Side-chain preferences of a minibinder against cellular retinoic acid-binding protein 1

Cellular retinoic acid-binding protein 1 is a small carrier of retinoic acid in the cells of jawed vertebrates.

Target sequence: MPNFAGTWKMKSSENFDELLRALGVNAMLRKVAVAAASKPHVEIRQDGDQFYIKTSTTVRTTEINFQVGESFQEETVDGRKCRSLATWENENKIYCKQTLIEGEGPKTYWTRELVNDELILTFGADDVVCTRIYVRE

The site consists of a largely hydrophobic helix and the loops and strands beside it. The binder, 93 residues long, meets it with two helices and their connecting loop.

Starting design: SEEEEAIEEELEDLEEEIEIARSELKILRALRKDPKGLSPKQQRLVKRMFKNGKKQLRKLKARYRKAMKKHGGGNGEFEKKDKEDKAEEAADQ

The target helix presents Met28, Leu29, Val32, Ala35 and Ala36. It is flanked by Asn26 and Lys39, and a neighbouring loop carries Thr58 and Val59. All structures and binding effects described here are computed rather than measured. Each mutant is compared with the parent sequence, meaning the best design up to that point.

1. The mutant combining I20L and E24Y, both in the binder's first helix, ranks far worse than the starting design. Glu24 hydrogen-bonds to target Thr58 and the backbone of Ala36, whereas tyrosine lies against the same surface and makes neither bond. Leu20 only grazes target Ala35, where isoleucine rested, and binder Glu17 loses contact with target Lys39. The missing hydrogen bonds are a plausible cause, although the two edits cannot be separated.

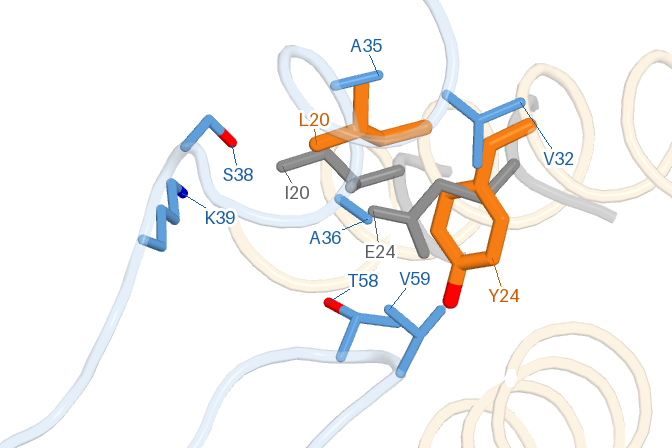
Edits I20L and E24Y near target Val32, Ala35, Ala36 and Thr58, with old side chains in gray, new ones in orange and target residues in blue. Dashes in these pictures mark polar contacts in a single prediction; a bond that most other predictions lack is treated as absent in the text.

2. L31Y, further along the first helix, is predicted to bind much worse. Leu31 sits against target Met28 and Leu29, and the mutant cannot be placed reliably on the target. A longer, rigid ring with a polar tip may fit this patch poorly.

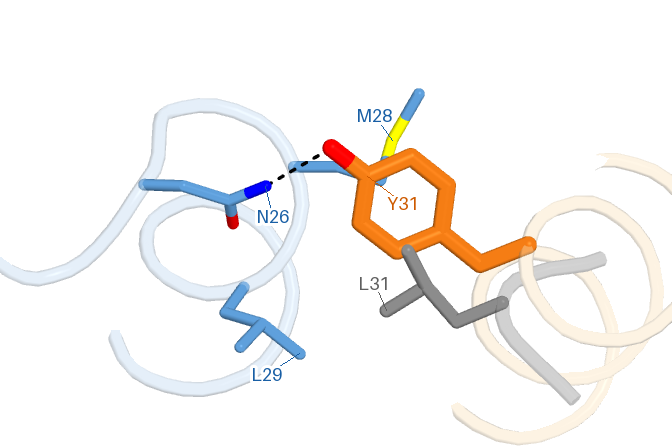
L31Y with target Asn26, Met28 and Leu29.

3. L38S, in the binder's loop, leaves the ranking about the same and is not retained. Serine replaces leucine's nonpolar contact with target Asn26 by a hydrogen bond. Binder Gln42 also gains a bond to Asn26, while binder Glu17 loses contact with target Lys39. These gains and losses may roughly cancel.

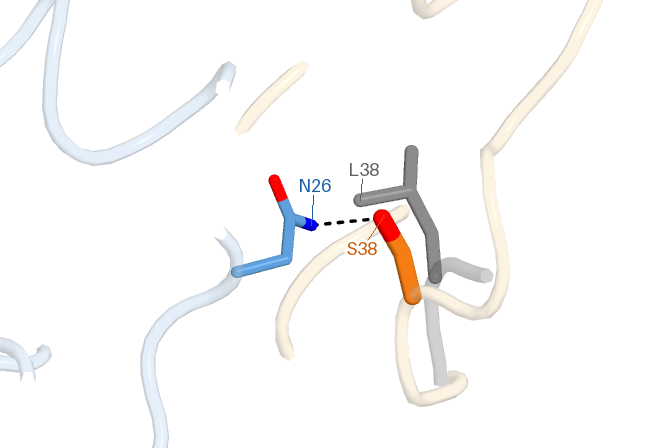
L38S beside target Asn26.

4. With L28G in the first helix, the design is a far poorer predicted binder. Leu28 contacts target Val32, and without it the binding pose is uncertain. Glycine both removes a hydrophobic side chain and tends to destabilize helices, and either effect could contribute.

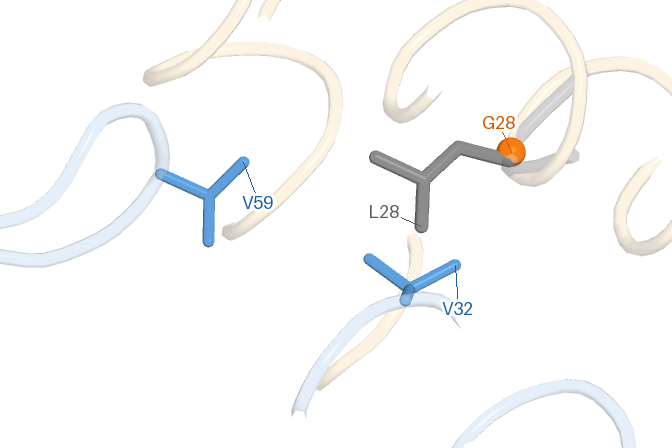
L28G, overlaid on the parent's pose, with target Val32 and Val59.

5. G53H, in the second helix, underperforms in silico by a wide margin. Gly53 lies just within reach of target Thr58 and Val59, so an imidazole ring might crowd that loop. This remains conjecture, since the mutant yields no dependable pose.

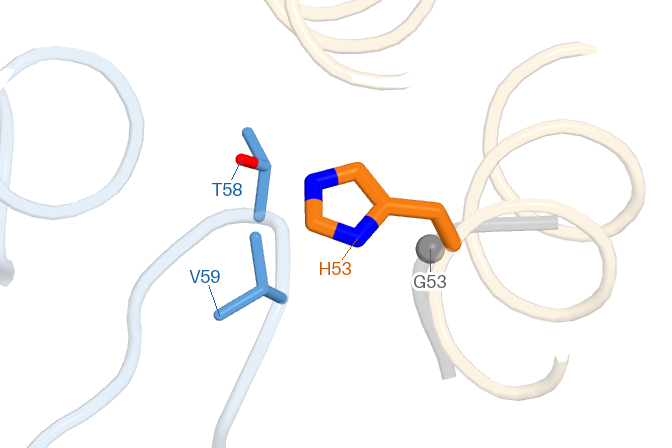
G53H with target Thr58 and Val59.

6. M49W, also in the second helix, is predicted to bind better, and this mutant becomes the parent sequence. Tryptophan keeps methionine's contacts with target Leu29, Val32 and Val59 and also reaches Ala33. Its broad ring probably fills the space between the target's helix and loop more completely. Elsewhere, binder Asp13 and Lys41 gain salt bridges to target Lys39 and Asp78, respectively, and binder Glu24 meets target Ala35.

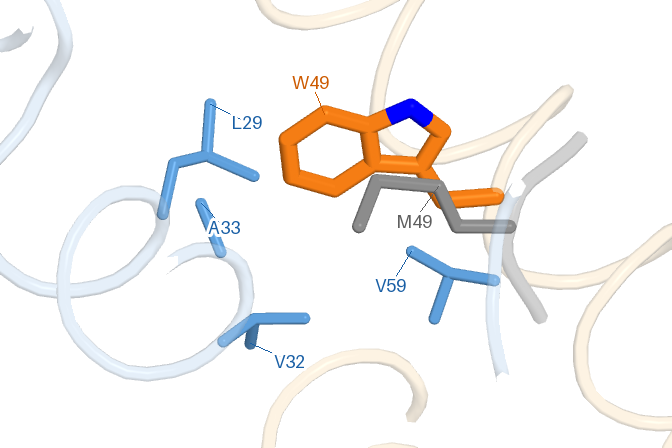
M49W among target Leu29, Val32, Ala33 and Val59.

7. The second-helix pair G53A and Q56M outperforms the parent sequence in silico, and both edits are carried forward. Ala53, like glycine, only skims target Thr58 and Val59, while Met56 takes over glutamine's contact with Thr58. Binder Ile20 gains contact with target Lys39, binder Ala21 leaves Thr58, and the salt bridge from binder Arg48 to target Glu75 is lost. Alanine may steady the helix and methionine may suit the threonine methyl group, but neither edit can be credited alone.

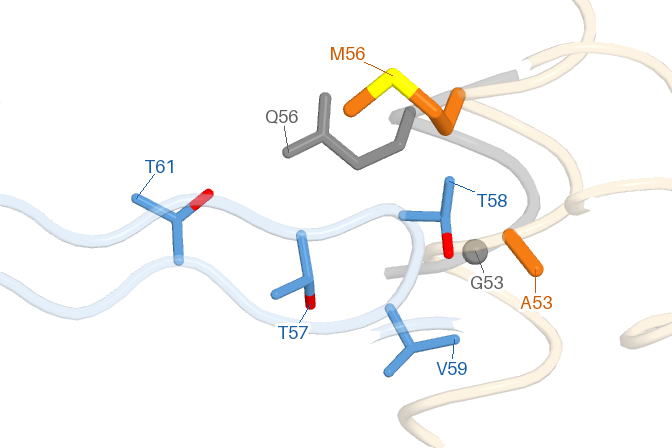
G53A and Q56M with target Thr57, Thr58, Val59 and Thr61.

8. L28E, in the first helix, is expected to hurt greatly. A carboxylate replaces the leucine facing target Val32, and the complex can no longer be modelled with confidence. Since glutamate is well suited to helices, this result and L28G together suggest that the hydrophobic contact itself matters.

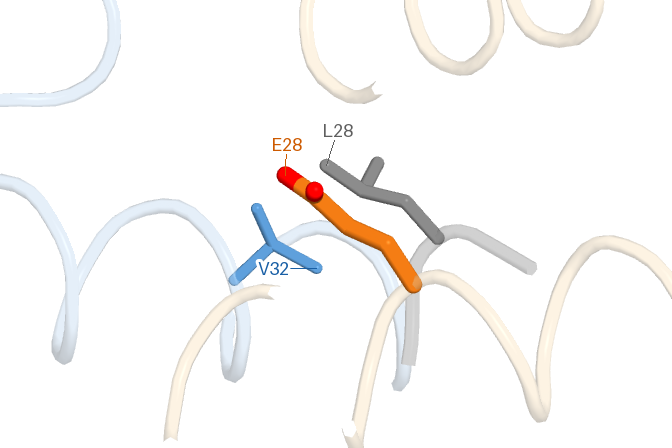
L28E beside target Val32.

9. V46A, in the second helix, ranks better and joins the parent sequence. Valine and alanine each make only marginal contact with target Leu29, so the local contacts do not explain the gain. New hydrogen bonds link binder Glu17 to target His41 and the backbone of binder Gly37 to target Asn26, perhaps because the smaller side chain lets the binder settle differently.

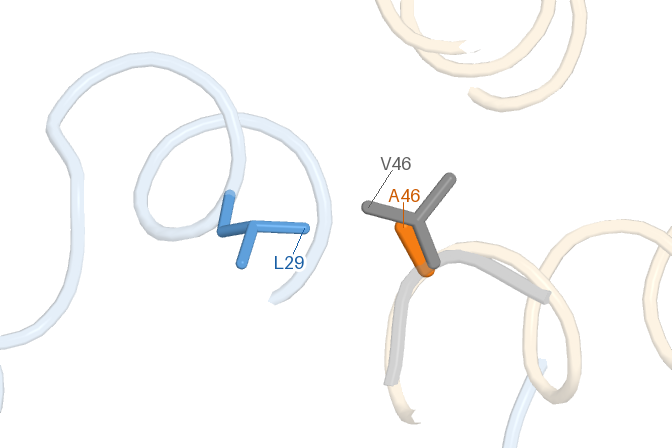
V46A beside target Leu29.

10. E24W, in the first helix, gives a much poorer predicted binder. Glu24 rests on target Val32 and Ala36 while hydrogen-bonding to Thr58 and the Ala36 backbone, and the mutant has no well-defined pose. A bulky indole is unlikely to reproduce this polar link between helix and loop.

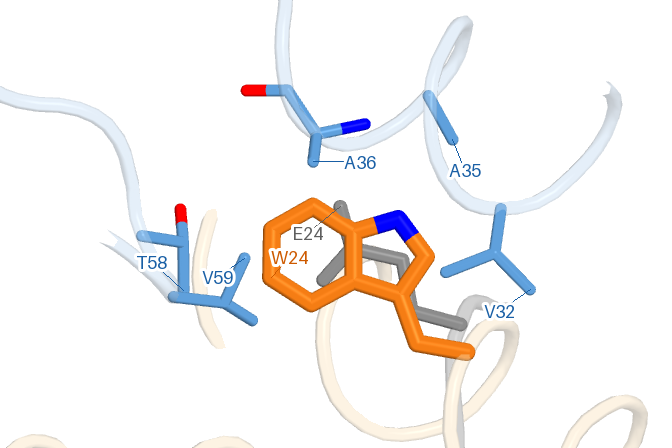
E24W with target Val32, Ala35, Ala36, Thr58 and Val59.

11. Together, the first-helix edits E24F and L31K rank far worse. Phenylalanine cannot form the hydrogen bonds of Glu24, and lysine puts a charge where Leu31 met target Met28 and Leu29. The pose is unreliable, and either edit or both could be responsible.

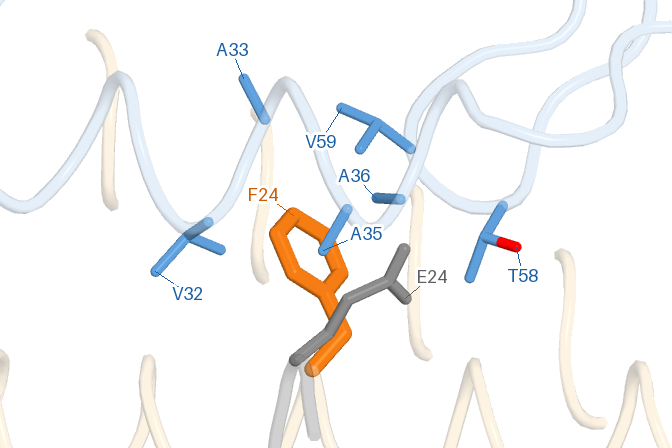
E24F with target Val32, Ala33, Ala35, Ala36, Thr58 and Val59.

12. S23Y, in the first helix, makes no appreciable difference to predicted binding and is not kept. Tyrosine lies against target Ala35, which serine scarcely reaches. The added contact, apparently at the rim of the interface, seems to contribute little.

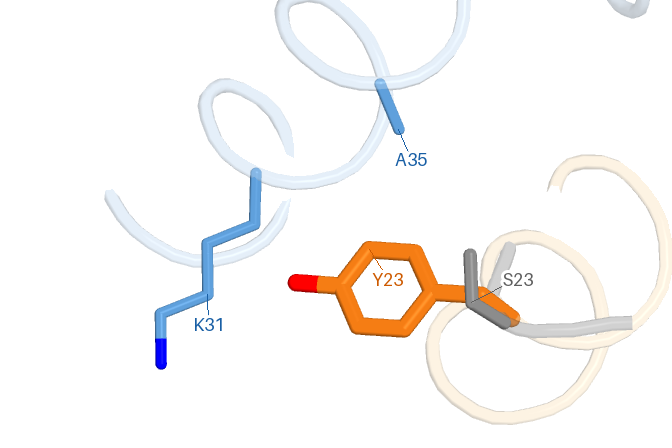
S23Y with target Lys31 and Ala35.

13. A53D, in the second helix, ranks about level with the parent sequence, which keeps alanine. Aspartate makes fuller contact with target Val59, and binder Glu24 gains contact with target Ala35. Tolerance of a charge here suggests that histidine's difficulty lay in its size or shape, although it was tested in an earlier parent.

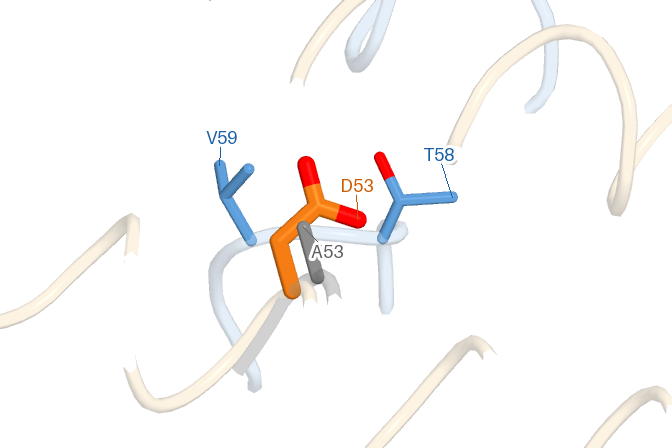
A53D with target Thr58 and Val59.

14. The loop edit L38I is expected neither to help nor to hurt, and leucine stays. Isoleucine keeps the contact with target Asn26 but not the one that leucine now makes with Leu29, and binder Gly37 loses its hydrogen bond. In possible compensation, binder Gln42 touches target Val25 and bonds to the Asn26 backbone, while binder Arg48 again pairs with target Glu75.

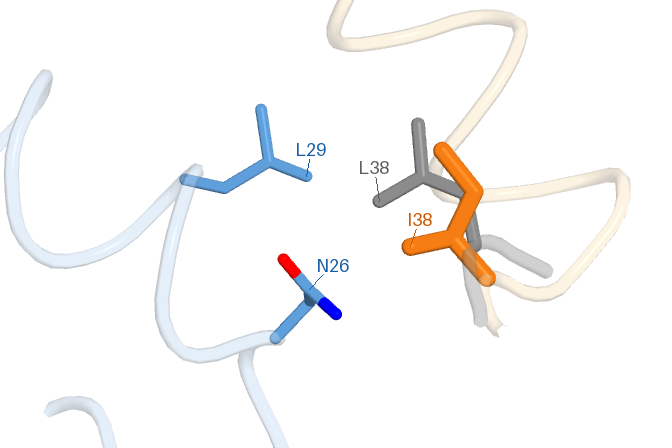
L38I with target Asn26 and Leu29.

15. W49V, in the second helix, is predicted to bind far worse. Valine still reaches target Val59 but loses Leu29, Val32 and Ala33. Hydrophobicity alone therefore seems insufficient: the side chain apparently needs to span from the target's loop to its helix, as methionine and tryptophan both do.

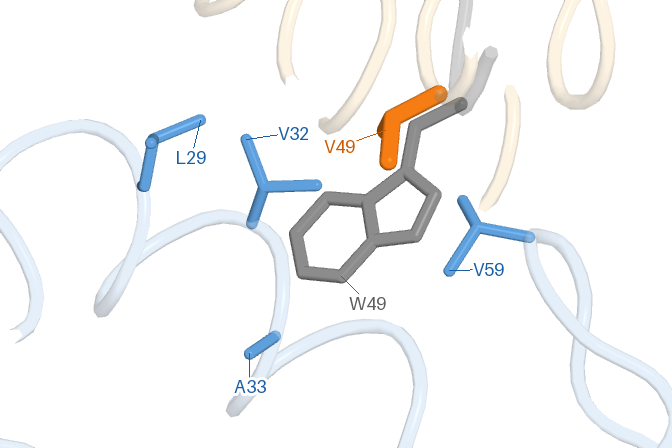
W49V among target Leu29, Val32, Ala33 and Val59.

16. K41N, early in the second helix, performs much like the parent sequence in silico and is not adopted. Asparagine removes a positive charge near target Arg80 and hydrogen-bonds to the backbone of target Asp78. Binder Gln42 and Arg48 gain the same contacts as with L38I, but binder Glu17 loses its bond to target His41. This exchange of polar contacts appears to bring no net benefit.

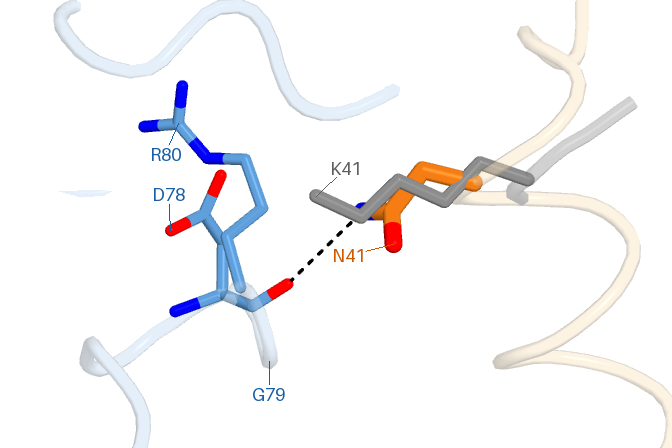
K41N with target Asp78, Gly79 and Arg80.

17. L38N, in the loop, ranks worse. Asparagine hydrogen-bonds to target Asn26 but gives up leucine's nonpolar contacts with Asn26 and Leu29. Binder Gly37 loses its hydrogen bond and binder Arg48 approaches the like-charged target Arg60, although binder Lys41 and Gln42 gain polar contacts with target Asp78 and Asn26, respectively. Serine was tolerated in an earlier parent, and isoleucine also loses Leu29 and the Gly37 bond, so neither polarity nor those losses alone explain the result.

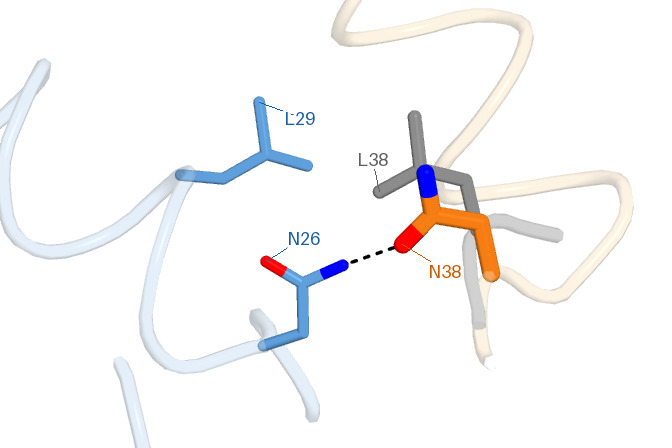
L38N with target Asn26 and Leu29.

18. I27Q, in the first helix, underperforms severely in silico. Ile27 touches target Met28, Lys31 and Val32, whereas glutamine retains only Val32, and binder Ile20 also loses target Ala35. A flexible amide is probably a poor substitute for a branched hydrocarbon on this face of the helix.

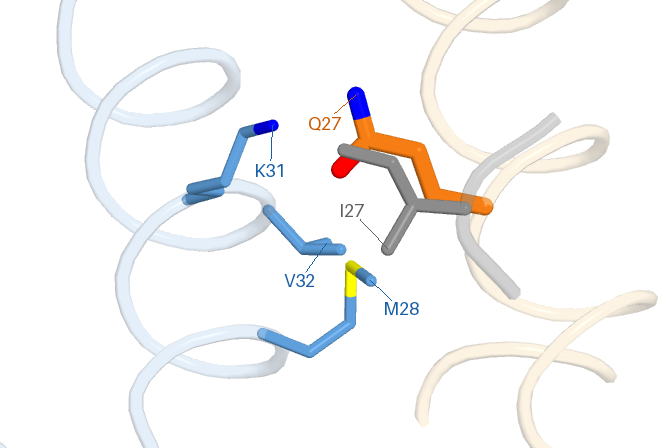
I27Q with target Met28, Lys31 and Val32.

The best design overall is mutant 9, which carries V46A, M49W, G53A and Q56M. It ranks far better than the starting design, and its interface is predicted with confidence.

Final sequence: SEEEEAIEEELEDLEEEIEIARSELKILRALRKDPKGLSPKQQRLAKRWFKNAKKMLRKLKARYRKAMKKHGGGNGEFEKKDKEDKAEEAADQ

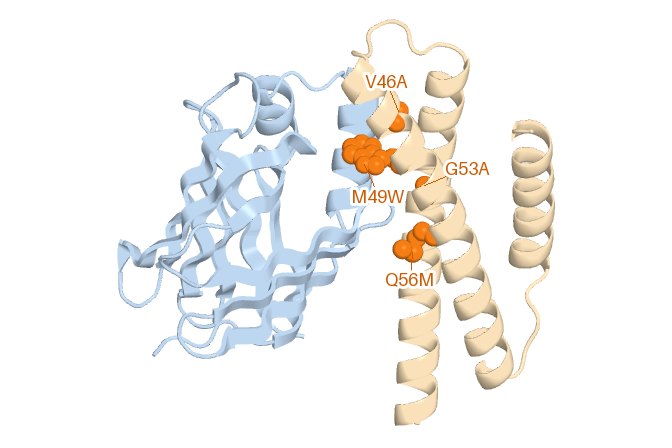
The whole final complex, with the target in pale blue, the binder in pale orange and side chains that differ from the start as orange spheres.

Against this target, the predictions favour a binder that covers Met28, Leu29 and Val32 with aliphatic side chains, here binder Ile27, Leu28 and Leu31. Binder position 49 calls for a large hydrophobic residue that bridges the target helix and Val59, and tryptophan is the best of those tried. Glutamate is preferred at binder position 24, probably for its hydrogen bonds to target Thr58 and the Ala36 backbone. In the second helix, the predictions also favour Ala46 and the combination of Ala53 with Met56. Binder Asp13, Glu16 and Glu17 meet target Lys39, with Glu17 also reaching His41, but none is tested directly.

The changes predicted to be most costly are aromatic residues at binder position 24, glutamine at 27, glycine or glutamate at 28, tyrosine and possibly lysine at 31, valine at 49 and histidine at 53. Positions 23, 38 and 41 appear more forgiving, apart from asparagine at 38, but the new contacts tried there bring no predicted gain.